The target is a carrier domain-containing protein from Actinomycetes.

Target sequence: MADHRTAGVDLEDLRALLAEELELPVEEVTDEAHLKDDLDVDSLTAMEVAVQIEKKYRIKIDEAEIPNLTSLTAIHRLVTAKVGAT

Starting antibody Fv, with heavy (HC) and light (LC) chains each numbered sequentially: VH: EVQLVESGGGLVQPGGSLRLSCAASGFNFGYYSMNWVRQAPGKGLEWVGEIGNKYQGSTTHYAESVKGRFTISRDDSKNSLYLQMNSLKTEDTAVYYCARSRKKTYGGIPYTSNLPPWGQGTTVTVSS VL: DIVMTQTPLSLSVTPGQPASISCKSSQSLVLPYGFLLLNWVLQKPGQSPQRLIYEGSDRSSGVPDRFSGSGSGTDFTLKISRVEAEDVGVYYCMQLLGHITFGQGTKLEIK

The two are predicted to dock like this:
């Protein structure tokens, strides 16, 4: 069991990571904003975001899961599930 | 909700001037680049020009057909985009749309992502 | 400027039949990982343009799956598997390398 698996995934830490990677103010990365449709996250940027998430949370995101990175809350749910499983 | 509302269109004689505005709401205007696109009656879409966001120095680029006559500006404190049109020609008769985008790079290659929605448009008629 | 050449410029289709629109660019619009710098835009009669397809193949929210985009290099295609009355309008390809430019448009009509 990894030591970090029992720690909660802080939504605001994740928001800050997304805002930095997207080069947007944190207030633009709302809980429900759609990354592709609302924030103009293209496929290259989505891949880079996934890499940074894997690095920060010590998880693996399969290429097939990258389309599921649709919003801050969707990403938080995915990351929380992955951290809890390892 | 994201909204773009153009205004300032009207009837003007050849050689005249007109200033269009685009009011933005529902997003952080200063972080986005902006475009003007026009459509002459019965014709296709034509890109007019762009202005970068404040972090890109608000740099402008123009279509050759309007260069030297049109000036794009923005006021981020008012969430507003402007198009100053001088030395107007009958060929400038069109519906003018504003649209937002993000200018990005990949491996030094610049590109533009266009985000919906487009504005509703404002009509400019240049006629004697 | 990158020139976009659209064919056909006009298309008349029986309801329920497929339609295909081609767009050719004067420069490659493909970046690594298959990233395509091309959108398709629909302008319905009396309306503002609306984005239909982005990144060459991704449908905007609310766009039916009978619309599909594909392409490589300089050749891009929009397909409608079954044309419906609500699909009438003018379709533009829109390239995104550097600054935006458009194809001439394809007017889709129901016959």
């Amino acid at each position: 069991m990894a030591d970090h698996r029992t720690a909660g995934v802080d939504l605001e830490d994740l928001r800050a990571l997304l805002a930095e990677e997207l080069e947007l103010p944190v207030e633009e990365v709302t809980d429900e904003a759609h990354l592709k449709d609302d924030l103009d996250v293209d496929s290259l940027t989505a891949m880079e975001v996934a890499v940074q998430i894997e690095k920060k949370y010590r998880i693996k995101i399969d290429e097939a899961e990258i389309p599921n990175l649709t919003s801050l809350t969707a990403i938080h749910r995915l990351v929380t599930a992955k951290v809890g499983a390892t | 909700e994201v909204q773009l509302v153009e205004s300032g269109g009207g009837l003007v004689q050849p050689g005249g001037s007109l200033r269009l505005s685009c009011a933005a709401s529902g997003f952080n205007f200063g972080y986005y680049s902006m475009n003007w696109v026009r459509q002459a009656p019965g014709k296709g879409l034509e890109w007019v020009g762009e202005i970068g966001n404040k972090y890109q120095g608000s740099t402008t680029h123009y279509a050759e057909s309007v260069k030297g006559r049109f000036t794009i500006s923005r006021d981020d404190s008012k969430n507003s985009l402007y198009l100053q049109m001088n030395s107007l020609k009958t060929e400038d008769t069109a519906v003018y749309y504003c649209a937002r985008s993000r200018k990005k790079t990949y491996g030094g290659i610049p590109y533009t992502s266009n985000l919906p929605p487009w504005g509703q448009g404002t009509t400019v008629t240049v006629s004697s | 400027d990158i020139v976009m050449t659209q064919t056909p410029l006009s298309l008349s289709v029986t309801p329920g039949q497929p339609a295909s629109i081609s767009c050719k660019s004067s420069q490659s619009l493909v970046l690594p990982y298959g990233f395509l710098l091309l959108n398709w835009v629909l302008q319905k009669p009396g309306q503002s343009p609306q984005r239909l397809i982005y990144e060459g193949s991704d449908r905007s929210s609310g766009v039916p799956d009978r619309f599909s985009g594909s392409g490589s290099g300089t050749d891009f295609t929009l397909k409608i598997s079954r044309v419906e009355a609500e699909d009438v309008g003018v379709y533009y390809c829109m390239q995104l390398l550097g600054h935006i430019t458009f194809g001439q448009g394809t007017k889709l009509e129901i016959k």

All structures and binding outcomes here are computed, and none has been measured.

The first variant changes HC Arg102 to Tyr in CDR-H3. The arginine hydrogen-bonds to the backbone of target Leu22 and Leu39 and lies against Leu24 and Asp40. The prediction is a weaker binder, with no reliable pose. Tyrosine probably cannot replace a positive group that donates several hydrogen bonds on an acidic surface.

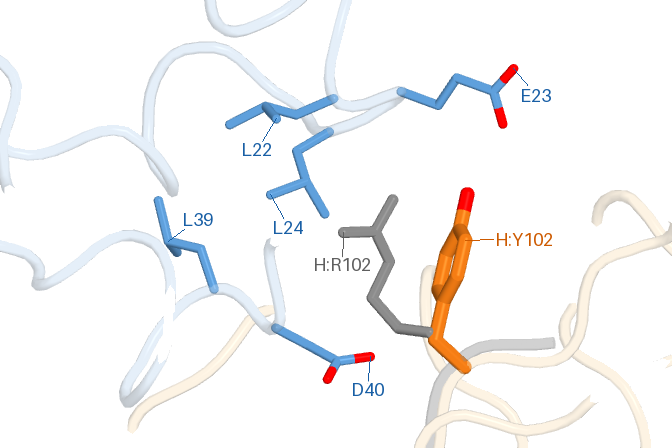
HC Arg102 (gray) to Tyr (orange), overlaid on the parent pose, with target Leu22, Leu24, Leu39 and Asp40 (blue). Dashes in these pictures mark polar contacts in a single prediction; the text counts only contacts that most of the models share.

HC Asn28 to Ser alters a CDR-H1 residue that rests on target Glu28 and makes a backbone hydrogen bond with it. Versus the parent sequence, this variant is predicted to bind far better. Serine only grazes Glu28, but the pose shifts: HC Tyr31 reaches target Glu28, HC Tyr55 meets Pro25, and HC Lys104 trades its salt bridge with Asp42 for one with Glu23. The gain may come from this resettling. Ser28 is carried forward.

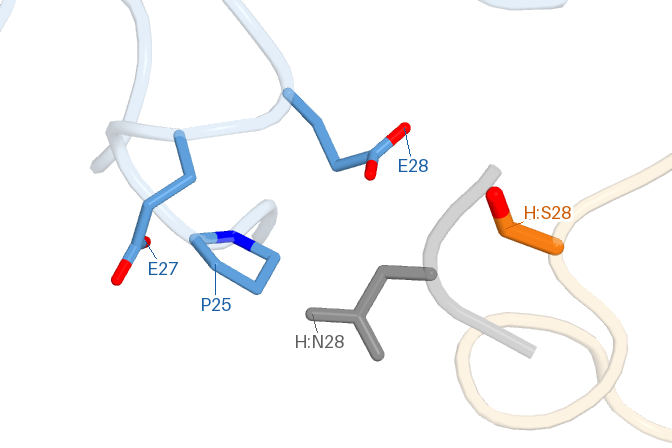
HC Asn28 to Ser, with target Pro25, Glu27 and Glu28.

Next, HC Tyr31 to Leu is paired with LC Tyr54 to Glu. The first tyrosine contacts target Pro25 and Glu28, and the second, in the framework, hydrogen-bonds to Lys36. The pair appears to leave predicted binding about the same and is not kept. Leucine preserves both contacts while glutamate makes no lasting one, suggesting that this bond to Lys36 is dispensable.

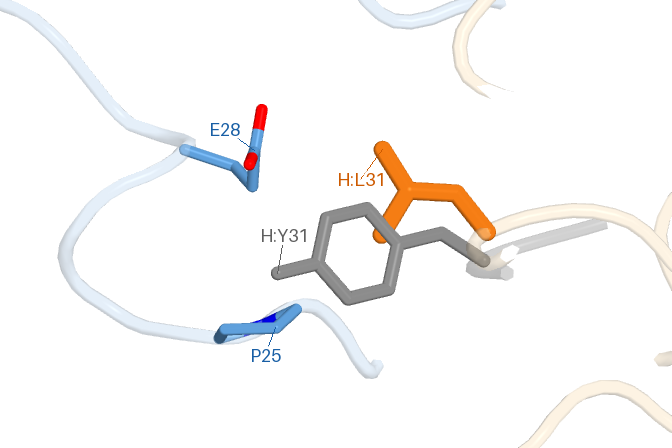
HC Tyr31 to Leu, with target Pro25 and Glu28.

HC Ser28 to Thr comes with LC Phe35 to Arg. The serine brushes target Glu28, and the CDR-L1 phenylalanine covers Asp42 and Leu44. With both substitutions, the modelled complex seems far more loosely bound and has no dependable pose. Losing the ring against Leu44 is a plausible cause, though threonine may contribute.

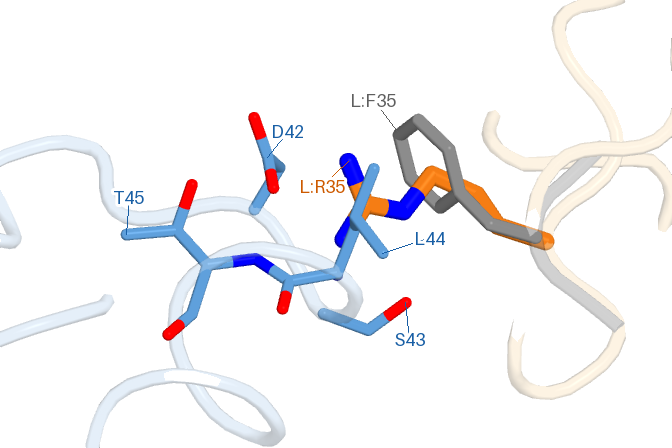
LC Phe35 to Arg, overlaid on the parent pose, with target Asp42, Ser43 and Leu44.

Another variant combines HC Tyr55 to Lys, in CDR-H2, with HC Asn114 to Ala, in CDR-H3. The tyrosine sits on target Pro25, while the asparagine has no consistent partner. Predicted binding goes up, and both substitutions join the parent sequence. Lys55 forms a salt bridge with target Glu23, HC Tyr31 also reaches Glu23, and HC Ser28 now touches Pro25 and hydrogen-bonds to Glu28. Charge pairing is an attractive explanation, but an indirect effect of Ala114, which makes no stable contact, cannot be excluded.

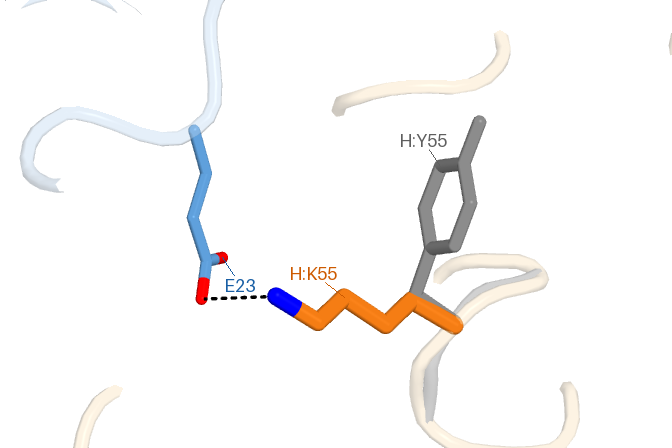
HC Tyr55 to Lys beside target Glu23, with the earlier binder overlaid on the new pose.

In CDR-H1, HC Tyr31 to Trp accompanies HC Tyr32 to Glu. Tyr31 now spans target Glu23, Leu24 and Pro25, and Tyr32 skims Leu24 and Asp40. The variant is expected to bind about as well as the parent sequence, which stays. Tryptophan covers the same three residues, so a larger ring seems to fit, and glutamate finds no steady partner.

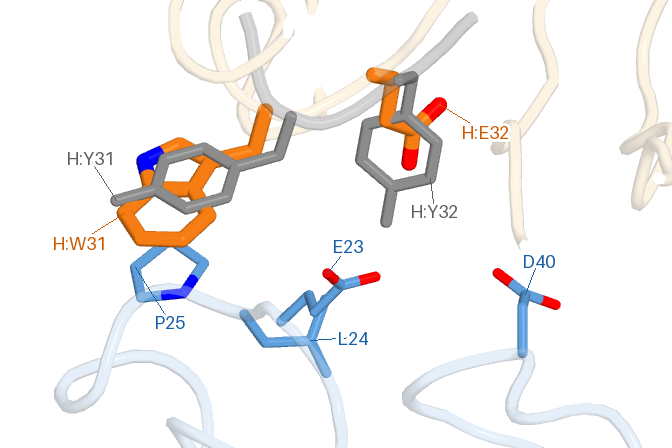
HC Tyr31 to Trp and Tyr32 to Glu, with target Glu23, Leu24, Pro25 and Asp40.

HC Tyr31 to Asn, alone, replaces the ring over that same stretch. It appears to impair binding in the model. Asparagine keeps target Leu24 and hydrogen-bonds to Glu28 but gives up Glu23 and Pro25. Broad packing is probably worth more here than an added polar bond.

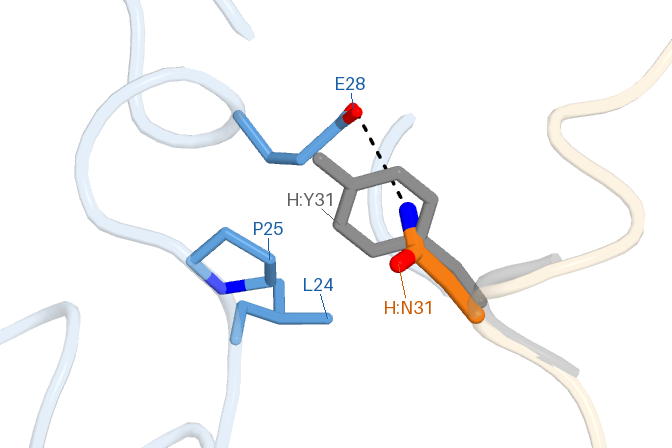
HC Tyr31 to Asn near target Leu24, Pro25 and Glu28, with the earlier binder overlaid on the new pose.

HC Tyr31 to Lys is tried with LC Tyr33 to Ala. Besides the ring over target Glu23 to Pro25, this replaces a CDR-L1 ring lying on Leu44 and Met47. The computed complex seems much more loosely bound, and its pose is uncertain. Both patches presumably lose packing, but their shares cannot be separated.

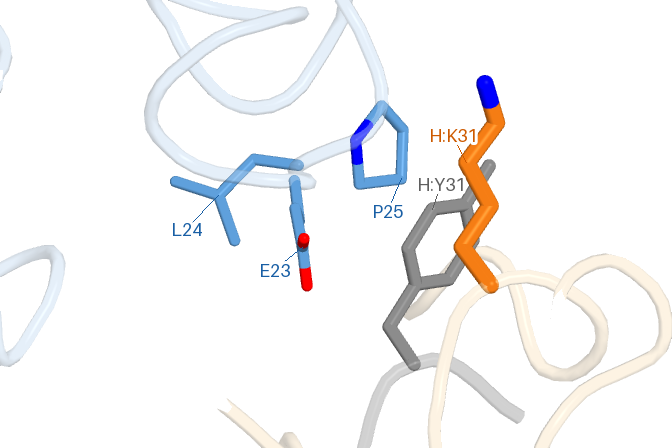
HC Tyr31 to Lys, with target Glu23, Leu24 and Pro25.

HC Tyr31 to Phe, again over target Glu23 to Pro25, comes with HC Ser113 to Asn, at a CDR-H3 position that just reaches Asp42. Predicted binding stays put, and neither is retained. Phenylalanine keeps all three contacts, suggesting that the hydroxyl is unnecessary. Asparagine adds a hydrogen bond to the backbone of target Asp40 without evident benefit.

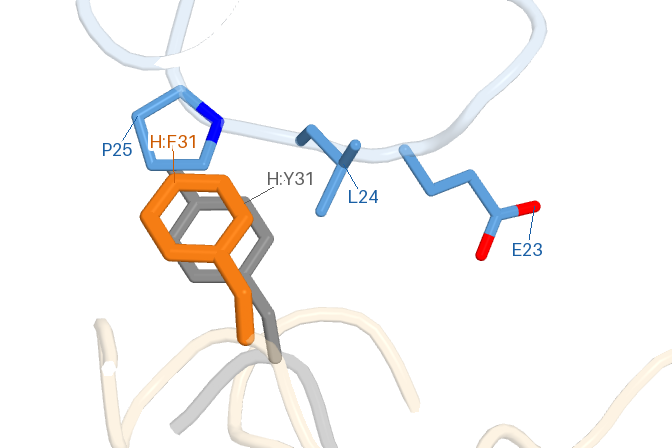
HC Tyr31 to Phe, with target Glu23, Leu24 and Pro25.

LC Phe35 to Leu changes the side chain covering target Asp42, Ser43 and Leu44. The result is probably a worse binder, according to the prediction. Leucine misses Ser43, and LC Glu55 loses its hydrogen bond to that residue's backbone. The flat ring seems to provide a fit that hydrophobicity alone does not.

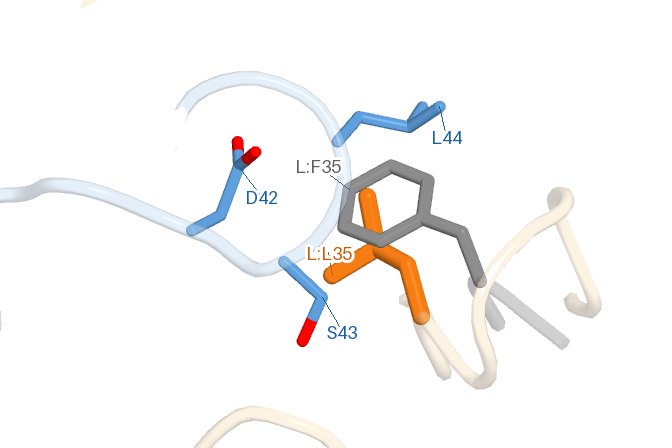
LC Phe35 to Leu, with target Asp42, Ser43 and Leu44.

HC Lys104 to Thr is combined with LC Glu55 to Gly. The lysine lightly touches target Leu22, Asp42 and Thr45. The CDR-L2 glutamate lies against Asp42 and hydrogen-bonds to both the backbone and side chain of Ser43. Versus the parent sequence, predicted binding is far worse. Neither replacement holds a contact. Losing the Ser43 bonds is a likely cost, although the lysine's charge may matter too.

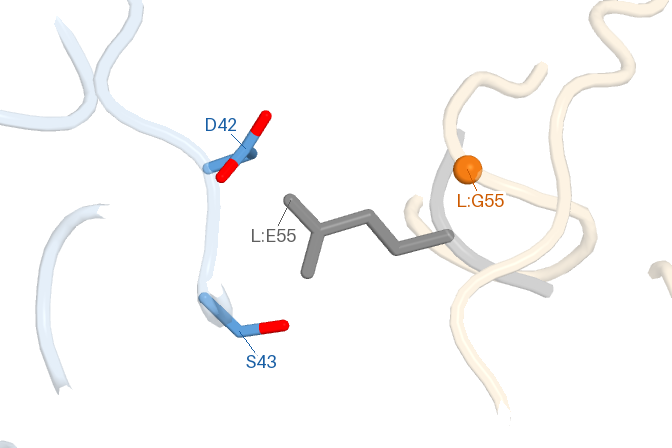
LC Glu55 to Gly, with target Asp42 and Ser43.

LC Tyr33 to Phe removes the hydroxyl from the ring on target Leu44 and Met47. It appears to have little effect on computed binding, and tyrosine stays. Both contacts persist, as expected if the ring does the work.

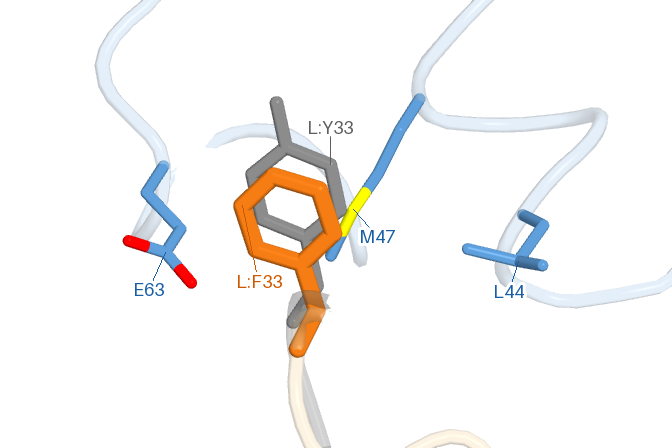
LC Tyr33 to Phe, with target Leu44, Met47 and Glu63.

HC Tyr32 to Gly is paired with HC Tyr106 to Phe. Tyr32 grazes target Leu24 and Asp40, while Tyr106, in CDR-H3, rests on Leu44 and Glu48. With these substitutions, the modelled complex seems far more loosely bound. Phenylalanine keeps its contacts and adds Met47, but glycine has none, and HC Arg102 and Tyr111 lose hydrogen bonds to the target. The local contacts explain little. Glycine may loosen the loops, though neither substitution is tested alone.

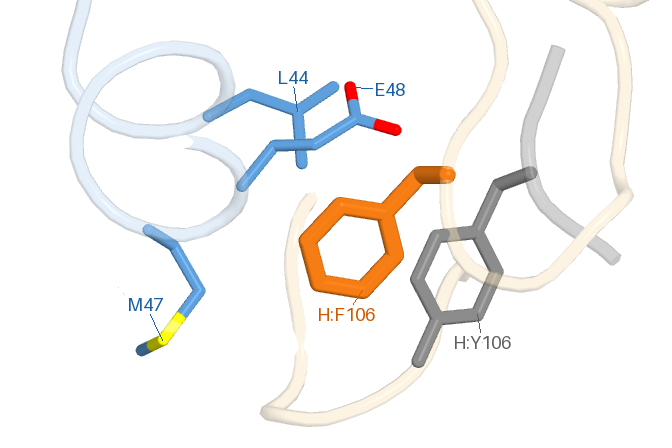
HC Tyr106 to Phe near target Leu44, Met47 and Glu48, with the earlier binder overlaid on the new pose.

HC Ser28 to Thr and HC Arg102 to Tyr now appear together. Serine contacts target Pro25 and Glu28, and arginine bonds to the backbone of Leu22 and Glu23. Predicted binding goes down sharply, with neither new residue engaging steadily. The tyrosine was already unfavorable alone in the starting design, while the threonine's share is unknown.

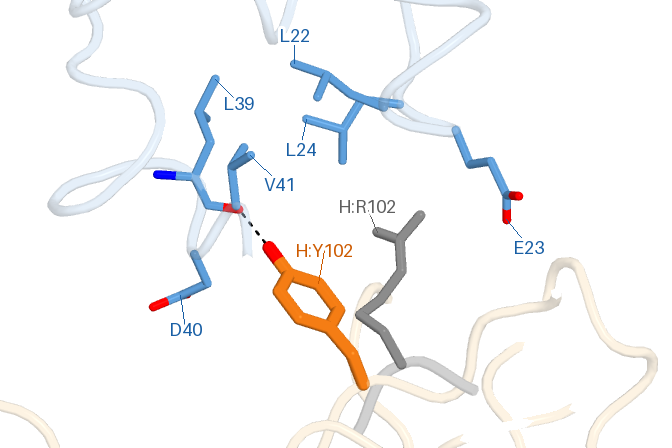
HC Arg102 to Tyr, with target Leu22, Glu23, Leu24, Leu39 and Asp40.

HC Arg102 to Glu and LC Phe35 to His change that same backbone-binding arginine and the ring over target Asp42 to Leu44. The prediction is a much weaker binder. Glutamate only brushes Asp40, while histidine keeps Asp42 and Leu44 and hydrogen-bonds to Ser43. A carboxylate cannot donate arginine's hydrogen bonds and is probably repelled here, though the more polar ring may also cost something.

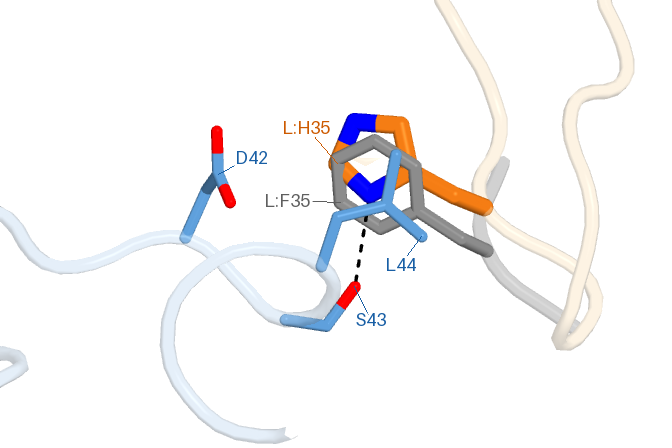
LC Phe35 to His, with target Asp42, Ser43 and Leu44.

HC Leu115 to Phe enlarges a CDR-H3 side chain that lies against target Asp40. Versus the parent sequence, it is predicted to bind worse. Phenylalanine touches the same residue, so the contacts do not explain the drop.

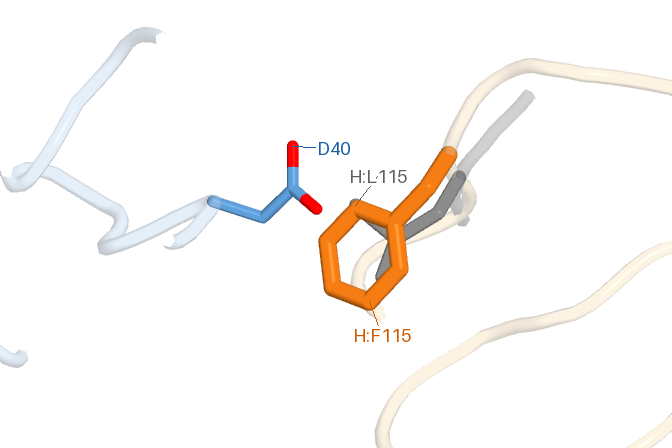
HC Leu115 to Phe, with target Asp40.

The best design overall carries HC Asn28 to Ser, Tyr55 to Lys and Asn114 to Ala. It is predicted to bind far better than the start, with a confidently modelled interface.

Final sequence: VH: EVQLVESGGGLVQPGGSLRLSCAASGFSFGYYSMNWVRQAPGKGLEWVGEIGNKKQGSTTHYAESVKGRFTISRDDSKNSLYLQMNSLKTEDTAVYYCARSRKKTYGGIPYTSALPPWGQGTTVTVSS VL: DIVMTQTPLSLSVTPGQPASISCKSSQSLVLPYGFLLLNWVLQKPGQSPQRLIYEGSDRSSGVPDRFSGSGSGTDFTLKISRVEAEDVGVYYCMQLLGHITFGQGTKLEIK

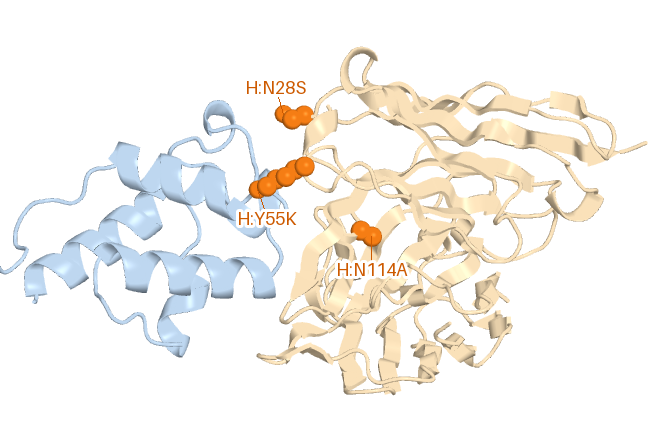
The final complex, with the target pale blue, the binder pale orange and side chains that differ from the start as orange spheres.

The predictions favor positive charge and hydrogen-bond donors facing this target's acidic loops: HC Arg102 on the backbone of Leu22 and Glu23, HC Lys55 on Glu23, and HC Arg100 on Asp40. Near target Pro25, they favor a small serine at HC 28 and a broad packing side chain at HC 31, where Phe, Trp and Leu seem tolerable alternatives to Tyr in paired variants.

Around target Leu44 and Met47, they favor aromatic rings, with Phe at LC 35, Tyr or Phe at LC 33, and HC Tyr106 and Tyr111 alongside. Binder acids suit specific partners, as with LC Glu55 on target Ser43 and LC Asp58 on Lys36.

The clearest substitutions to avoid are Tyr at HC 102, Asn at HC 31, Leu at LC 35 and Phe at HC 115. Paired variants also argue, less specifically, against reversing the charge at HC 102 or stripping the side chains from HC Tyr32, LC Tyr33 and LC Glu55.